# Side-chain substitutions in a minibinder against a YbaB/EbfC family protein

The target was a YbaB/EbfC DNA-binding family protein from Pseudonocardiaceae, possibly one domain of it.

Target sequence: MIDPDPAKAAEDLDKWAAGLEQRAQRYRELQQRMDATNASAASPDGSVRVTVDSNGVPTDIALSDRTRGAEPAALSGQIMAALHSAQAKLRQQVQTLVAATVPADDEPARNLVAQYQQRFPHEVVEPDTGHEVHQEMRIGRVEDDVPPPPPPPSRPPRQAADGNDPDDGWEDRSFLR

The site was mostly helical, running from target Pro6 to Asp35 and from Pro108 to Arg119, with a nearby loop around Asn55. The binder was a 70-residue minibinder with two helices.

Starting binder sequence: SEEALIKRLREEIDVILAAAPPDQRDELKALAKHYIKAAKKASRDLGRIGERARRIKNQDSEFENRRNRV

Computed backbone of the complex, before any changes:
């Protein structure tokens, strides 16, 4: 890998290090943009809005006055539909973000996108008439056996954690010093 | 894998430093330190991407288990 000639070896190491730093910077940028990513969607009748974080975990459920007097089963269905739509938007945002940040052949990033595709396979369903009240005919139908919602977050992400835990105290001890 | 690469890099650097003229050793040592730091940073950042992918994958497994058990 490295040429034993000291001058040429230094050149090769410098080129290699610059490439590694560039790759590391792209991953850091991806992580930062992932952490800032959320998605929000309205239910088909527009009465509910759900917001999810970058892991697809709901962080807000907003109910409008249109939910007054709604049957509980119908409301539950609207909440679930909004959740699934928000998660589908998140998946699309992740796909776009990865494509903008890292090369298309980056295997870890492709695997990340694949996991979001598998986890959130639902389609984005926008209120067709979300700027109008057009929900009266389609409400009231909720299926108890629809696919379950995404789980709660199993863990908060630790994307900033590298600096938190000094298990790599190797830098503190600098074996080169 | 990145850790193995870092270890091989250290071994090659030690050989190069031993063969280097004395007036070049400090400069090469500083470059080697930079290279090791870059490799560690890349390894950590790559690990975080994989960690996120595994977290999302594990949520999918939890969905499967909850559906079957409920």

All structures and outcomes here came from computation, and none was measured in an assay. Each trial altered the current lead, initially the starting binder, and was judged against it.

## 1. L31A + I56N

Binder Leu31 rested against target Ala10, and binder Ile56 lay among target Asn55, Gln115, Tyr116 and Arg119. The pair was disfavored by the calculation and was dropped. No reliable placement of the binder emerged. Both substitutions removed nonpolar surface from the interface, so either could have been responsible.

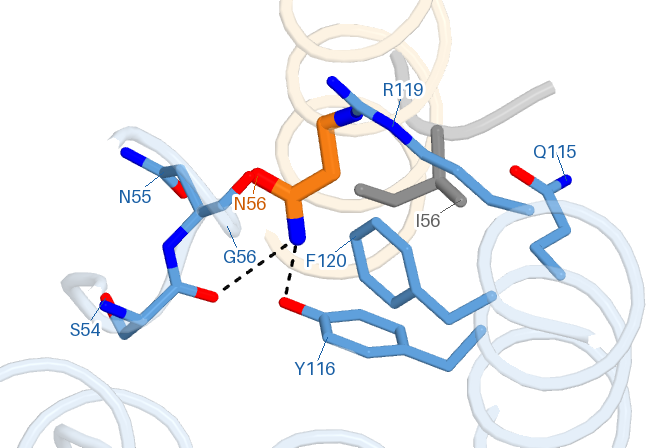
I56N near target Asn55, Gln115, Tyr116 and Arg119, with the old side chain gray, the new one orange and target residues blue. Dashes in these pictures mark polar contacts in a single prediction; the description keeps to bonds found in a majority of the models.

## 2. R66K

Arg66, late in the binder's second helix, had no consistent target contact. The substitution was predicted to be neutral and was not kept. Lys66 preserved the charge and also stayed clear of the target, although the pose moved and some packing changed elsewhere.

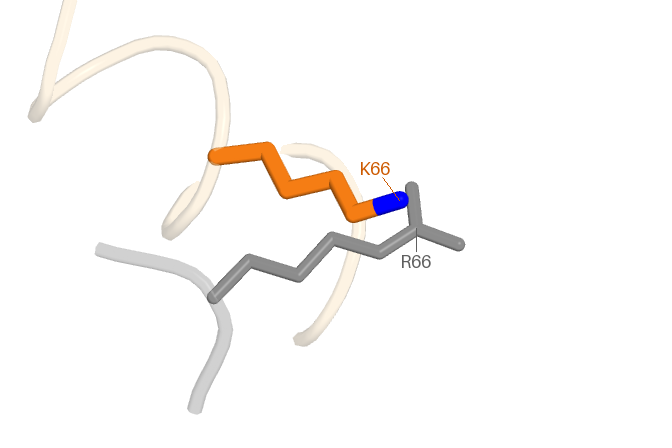
R66K, with the old binder laid onto the new pose and no target residue close enough to draw.

## 3. K33S

Binder Lys33 only grazed target Leu176. With serine, the modelled interface was essentially unchanged, and the lead stood. Ser33 made no lasting contact, suggesting that the lysine had contributed little.

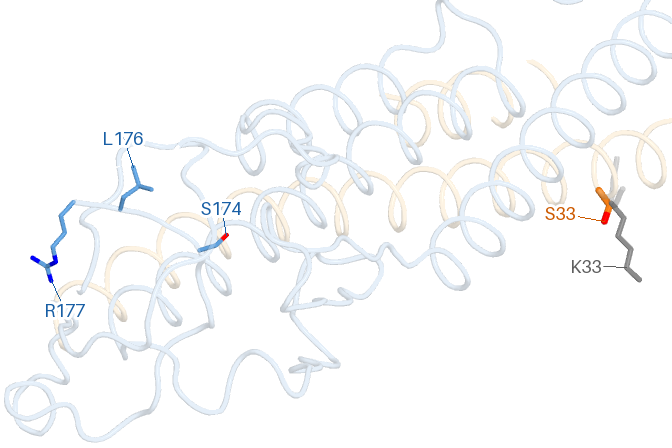
K33S near target Ser174, Leu176 and Arg177.

## 4. A42Y + E62A

In the binder's second helix, Ala42 touched target Leu20, while Glu62 had no regular partner. This variant was predicted to bind better and became the current lead. Tyr42 reached target Leu20, Arg23 and Tyr27, whereas Ala62 merely brushed target Val57. The pose adjusted, bringing binder Ile16 against target Leu13 and binder Ala38 against target Glu21. An aromatic ring covering more of the target helix was a plausible explanation, but neither substitution was tested alone.

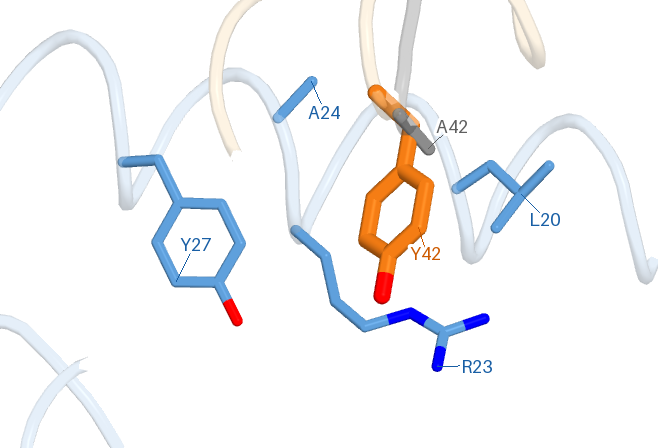
A42Y beside target Leu20, Arg23, Ala24 and Tyr27.

## 5. I6Q + I56D

Ile6, in the binder's first helix, had no stable target contact; binder Ile56 still met target Asn55, Gln115, Tyr116 and Arg119. The modelled interface deteriorated sharply, and the pair was discarded. The binder could not be placed with confidence. Burying a carboxylate in place of isoleucine may have been costly despite the nearby arginine, but Gln6 could also have disturbed the binder's fold.

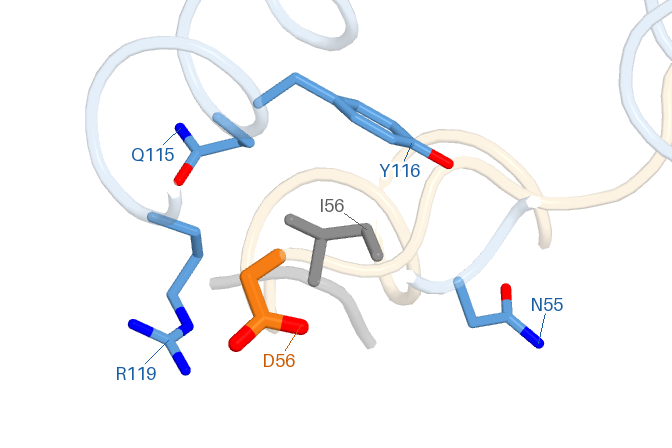
I56D near target Asn55, Gln115, Tyr116 and Arg119, with the variant laid onto the earlier design's pose.

## 6. I49H + I56L

Binder Ile49 sat among target Tyr27, Leu30, Gln31 and Pro108, two turns from binder Ile56 and its contacts around target Tyr116. The calculation strongly disfavored the pair, which was not retained. Again the binding mode was uncertain. A polar histidine may have suited the largely nonpolar pocket poorly, or leucine may have had the wrong shape at position 56; the trial could not separate these effects.

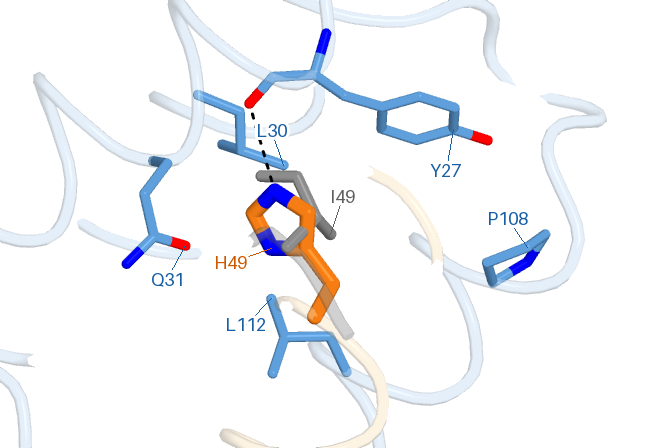
I49H among target Tyr27, Leu30, Gln31, Pro108 and Leu112.

## 7. S61T

Binder Ser61 made marginal contact with target Arg119. Threonine was predicted to be neutral and was not adopted. Its contact was equally faint, and new packing of binder Leu28 and Leu31 against target Ala10 brought no net benefit.

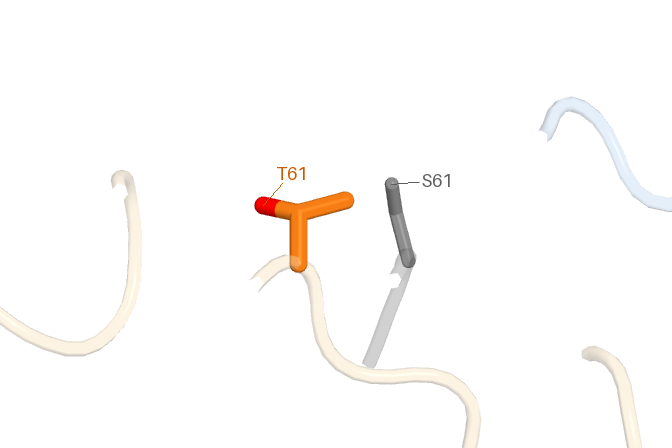
S61T, with the old binder laid onto the new pose and no target residue within drawing range.

## 8. K41D

Binder Lys41 skimmed target Ala24 and, in the starting model, had been close to the like-charged target Arg28. The calculation favored the substitution, and it was carried forward. Asp41 also only skimmed Ala24, and binder Ile16 lost target Leu13, so direct contacts did not explain the gain. The charge reversal may have better suited the positive surface around Arg28.

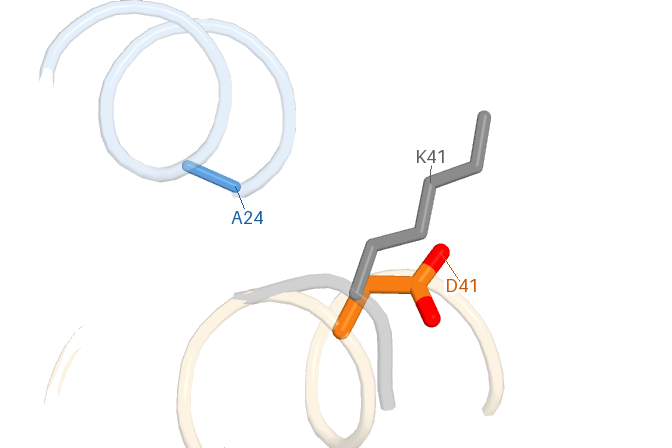
K41D beside target Ala24.

## 9. K29Q + Y35F

Binder Lys29 had no persistent contact, while binder Tyr35 lay against target Leu13, Trp16, Ala17 and Leu20. The modelled interface neither improved nor deteriorated appreciably, so the lead remained. Gln29 found no partner, and Phe35 kept the same neighbors, suggesting that the ring mattered more than the hydroxyl in this pose.

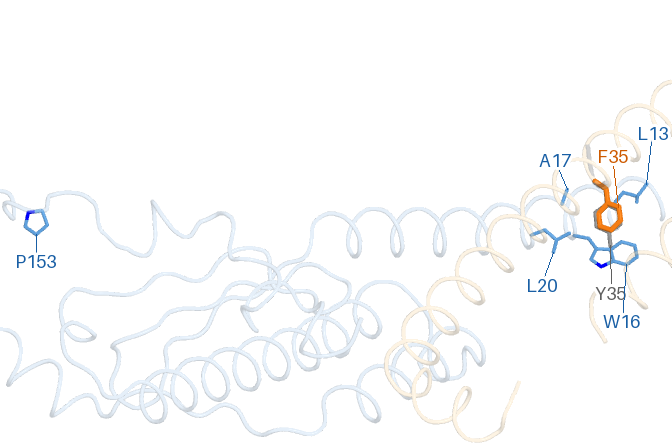
Y35F near target Leu13, Trp16, Ala17 and Leu20.

## 10. I16W + K40M

Ile16, in the binder's first helix, contacted target Ile2 and Ala9; binder Lys40 lacked a steady partner. The pair was predicted to bind about as well as the lead and was set aside. Trp16 of the binder added contact with target Leu13 and a hydrogen bond to the target Asp3 backbone, while Met40 remained unengaged. Loss of the hydrogen bond between binder Arg55 and target Asn55 may have offset these additions.

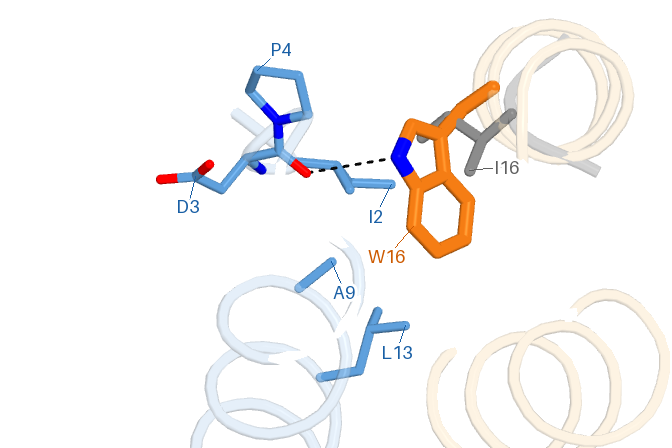
I16W near target Ile2, Asp3, Ala9 and Leu13, with the old binder laid onto the new pose.

## 11. L28Y

Leu28, early in the binder's second helix, touched target Pro6, Ala9 and Ala10. The modelled interface improved, and this variant became the current lead. Tyr28 retained Pro6 and Ala10 and hydrogen-bonded to the target Ala7 backbone; in the shifted pose, binder Tyr35 also bonded to target Asp14. Tyrosine probably suited this spot by covering small nonpolar residues while reaching a polar backbone group.

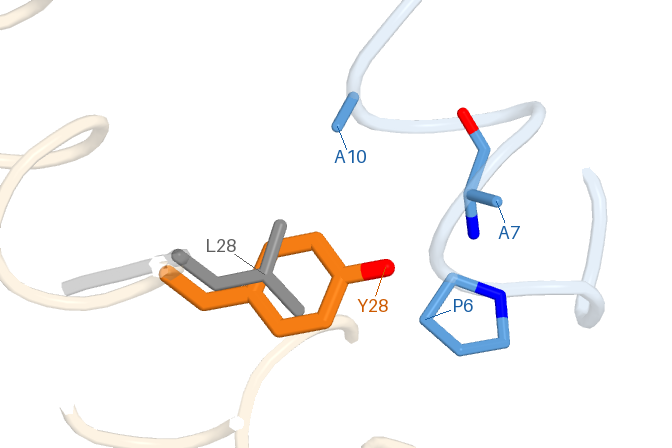
L28Y beside target Pro6, Ala7 and Ala10, with the old binder laid onto the new pose.

## 12. I56V

Binder Ile56 still contacted target Asn55, Gln115, Tyr116 and Arg119. Valine was predicted to be neutral, and isoleucine stayed. Val56 gave up Asn55 but reached target Phe120. Like isoleucine, it is nonpolar and β-branched, which may explain its acceptance. The asparagine, aspartate and leucine variants had each carried a second substitution, so a need for branching remained unproven.

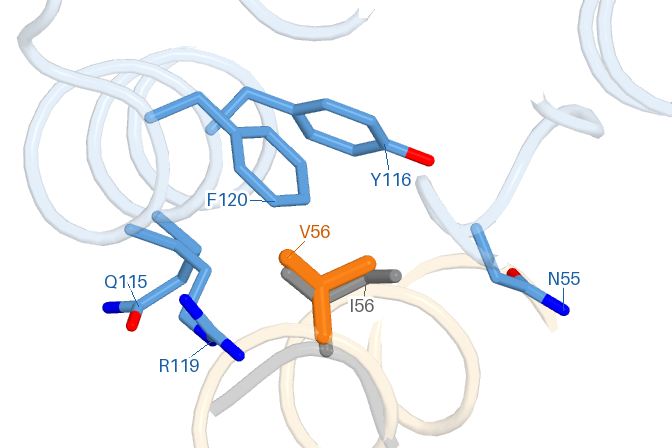
I56V among target Asn55, Gln115, Tyr116, Arg119 and Phe120, with the old binder laid onto the new pose.

## 13. R44Y

Binder Arg44 had no sustained contact with the target. The calculation was indifferent to tyrosine, which was not kept. Tyr44 found no partner either, so an aromatic ring apparently offered little without a surface to cover.

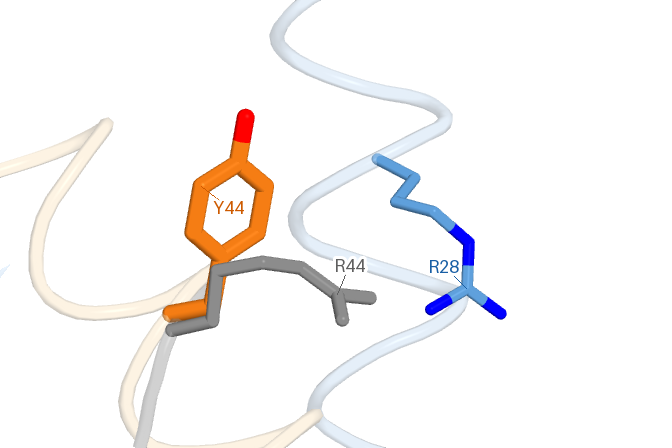
R44Y near target Arg28.

## 14. Y28H

Binder Tyr28 covered target Pro6 and Ala10 and bonded to the Ala7 backbone. Histidine was predicted to be deleterious, and tyrosine was retained. His28 held no steady contact. Binder Ile16 also lost target Pro6, and binder Asp60 lost its salt bridge to target Arg119. The shorter, more polar ring probably reproduced neither the packing available to leucine and tyrosine nor the reach of the hydroxyl.

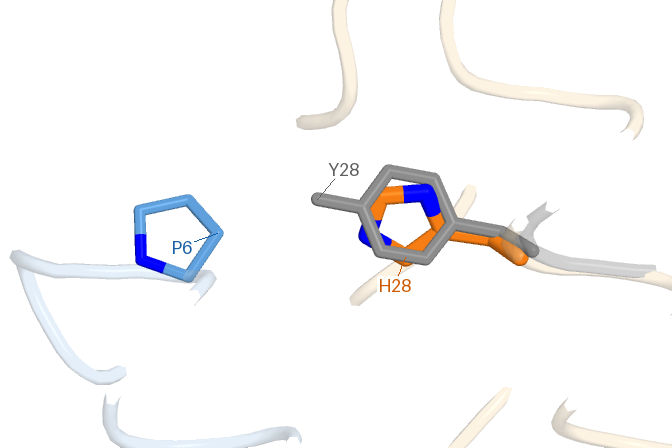
Y28H near target Pro6, with the old binder laid onto the new pose.

## 15. D60A

Binder Asp60 lay against target Arg119 and formed a salt bridge with it. The alanine variant was predicted to bind much as the lead did and was not taken further. Ala60 scarcely reached Arg119, suggesting that this peripheral ion pair was dispensable.

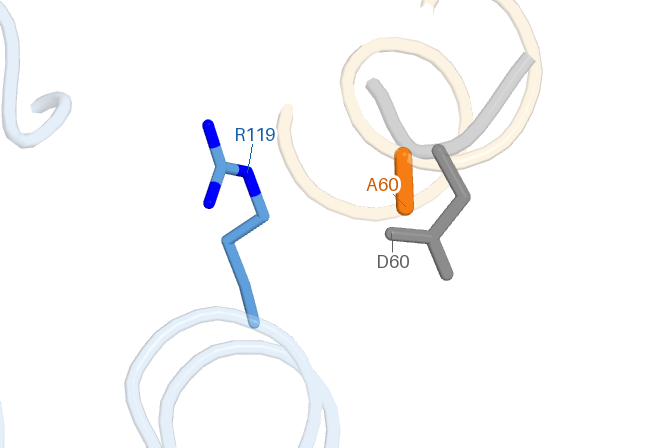
D60A near target Arg119, with the old binder laid onto the new pose.

## 16. Y35W

Binder Tyr35 now contacted target Leu13, Asp14 and Ala17, with hydrogen bonds to Asp14 and the Ala10 backbone. Tryptophan was predicted to be beneficial and entered the current lead. Trp35 kept those packing partners and a bond to Asp14, and exchanged the backbone bond for packing against Ala10. As phenylalanine had been tolerated in an earlier pair, the gain more likely reflected the broader ring than hydrogen bonding alone.

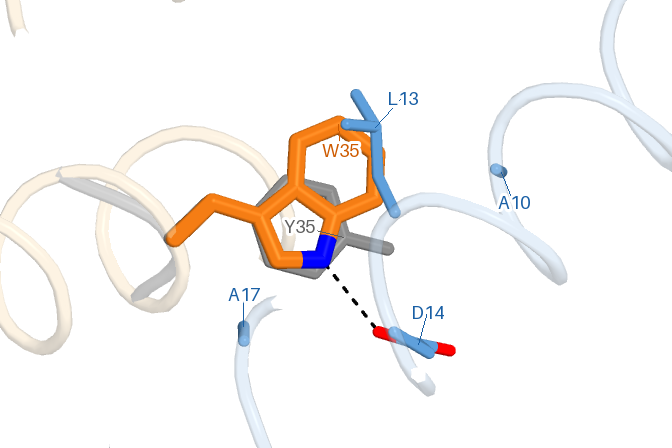
Y35W against target Ala10, Leu13, Asp14 and Ala17, with the old binder laid onto the new pose.

## 17. D45Q

Binder Asp45 touched target Ala24, Tyr27 and Arg28, forming a salt bridge with the last. Glutamine left the modelled interface about level, and the lead was unchanged. Gln45 preserved the packing without the ion pair. Binder Asp41 took over the salt bridge to Arg28, which may have compensated.

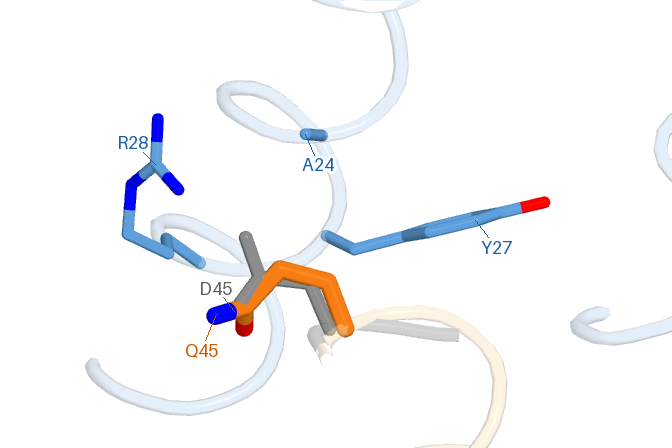
D45Q beside target Ala24, Tyr27 and Arg28.

## 18. E64K

Binder Glu64 had only glancing contact with target Arg119. The reversal was predicted to be neutral and was not adopted. Lys64 made no consistent contact, so this position probably lay too far out for its charge to matter.

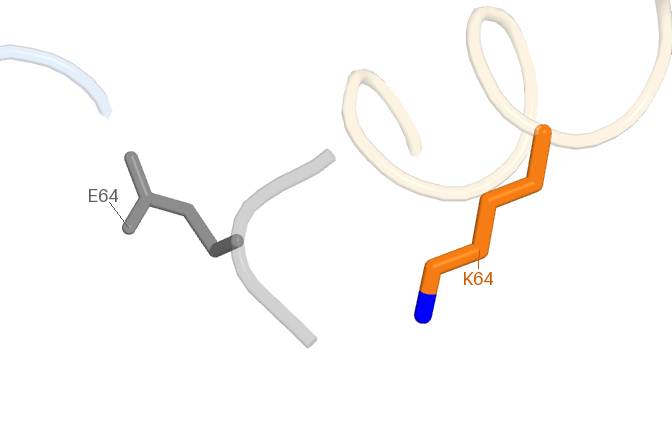
E64K, with the old binder laid onto the new pose and no target residue near enough to show.

## The final design and what the predictions favored

The best design, from trial 16, carried L28Y + Y35W + K41D + A42Y + E62A. It had a confidently modelled interface and was predicted to bind far better than the starting binder.

Final binder sequence: SEEALIKRLREEIDVILAAAPPDQRDEYKALAKHWIKAAKDYSRDLGRIGERARRIKNQDSAFENRRNRV

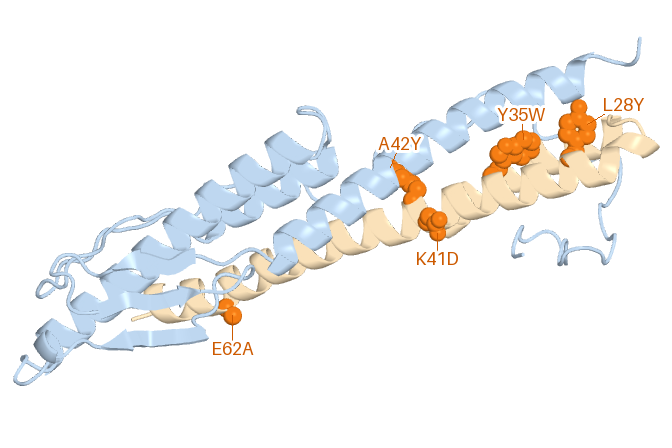
The final complex, with the target pale blue, the binder pale orange and side chains that differ from the start as orange spheres.

The predictions favored large aromatic side chains along the binder's second helix, facing the target's N-terminal helical stretch. Binder Tyr28 covered target Pro6 and Ala10, and binder Trp35 spanned target Ala10 to Ala17, each adding a hydrogen bond. Binder Tyr42 met target Leu20, Arg23 and Tyr27, although its benefit was seen only alongside E62A. Near target Arg28, aspartate was favored over lysine at binder position 41.

Farther along, the favored designs kept nonpolar residues at binder positions 46, 49 and 56, with valine an acceptable alternative to Ile56. Binder Arg52, which hydrogen-bonded to target Gln31 and Ser54 and paired with Asp35, was never varied. The calculations argued against histidine at binder position 28 and, on evidence from paired substitutions only, against His49 or Asn, Asp or Leu at 56. Changes at peripheral binder positions 33, 44, 60, 61, 64 and 66 offered no predicted gain.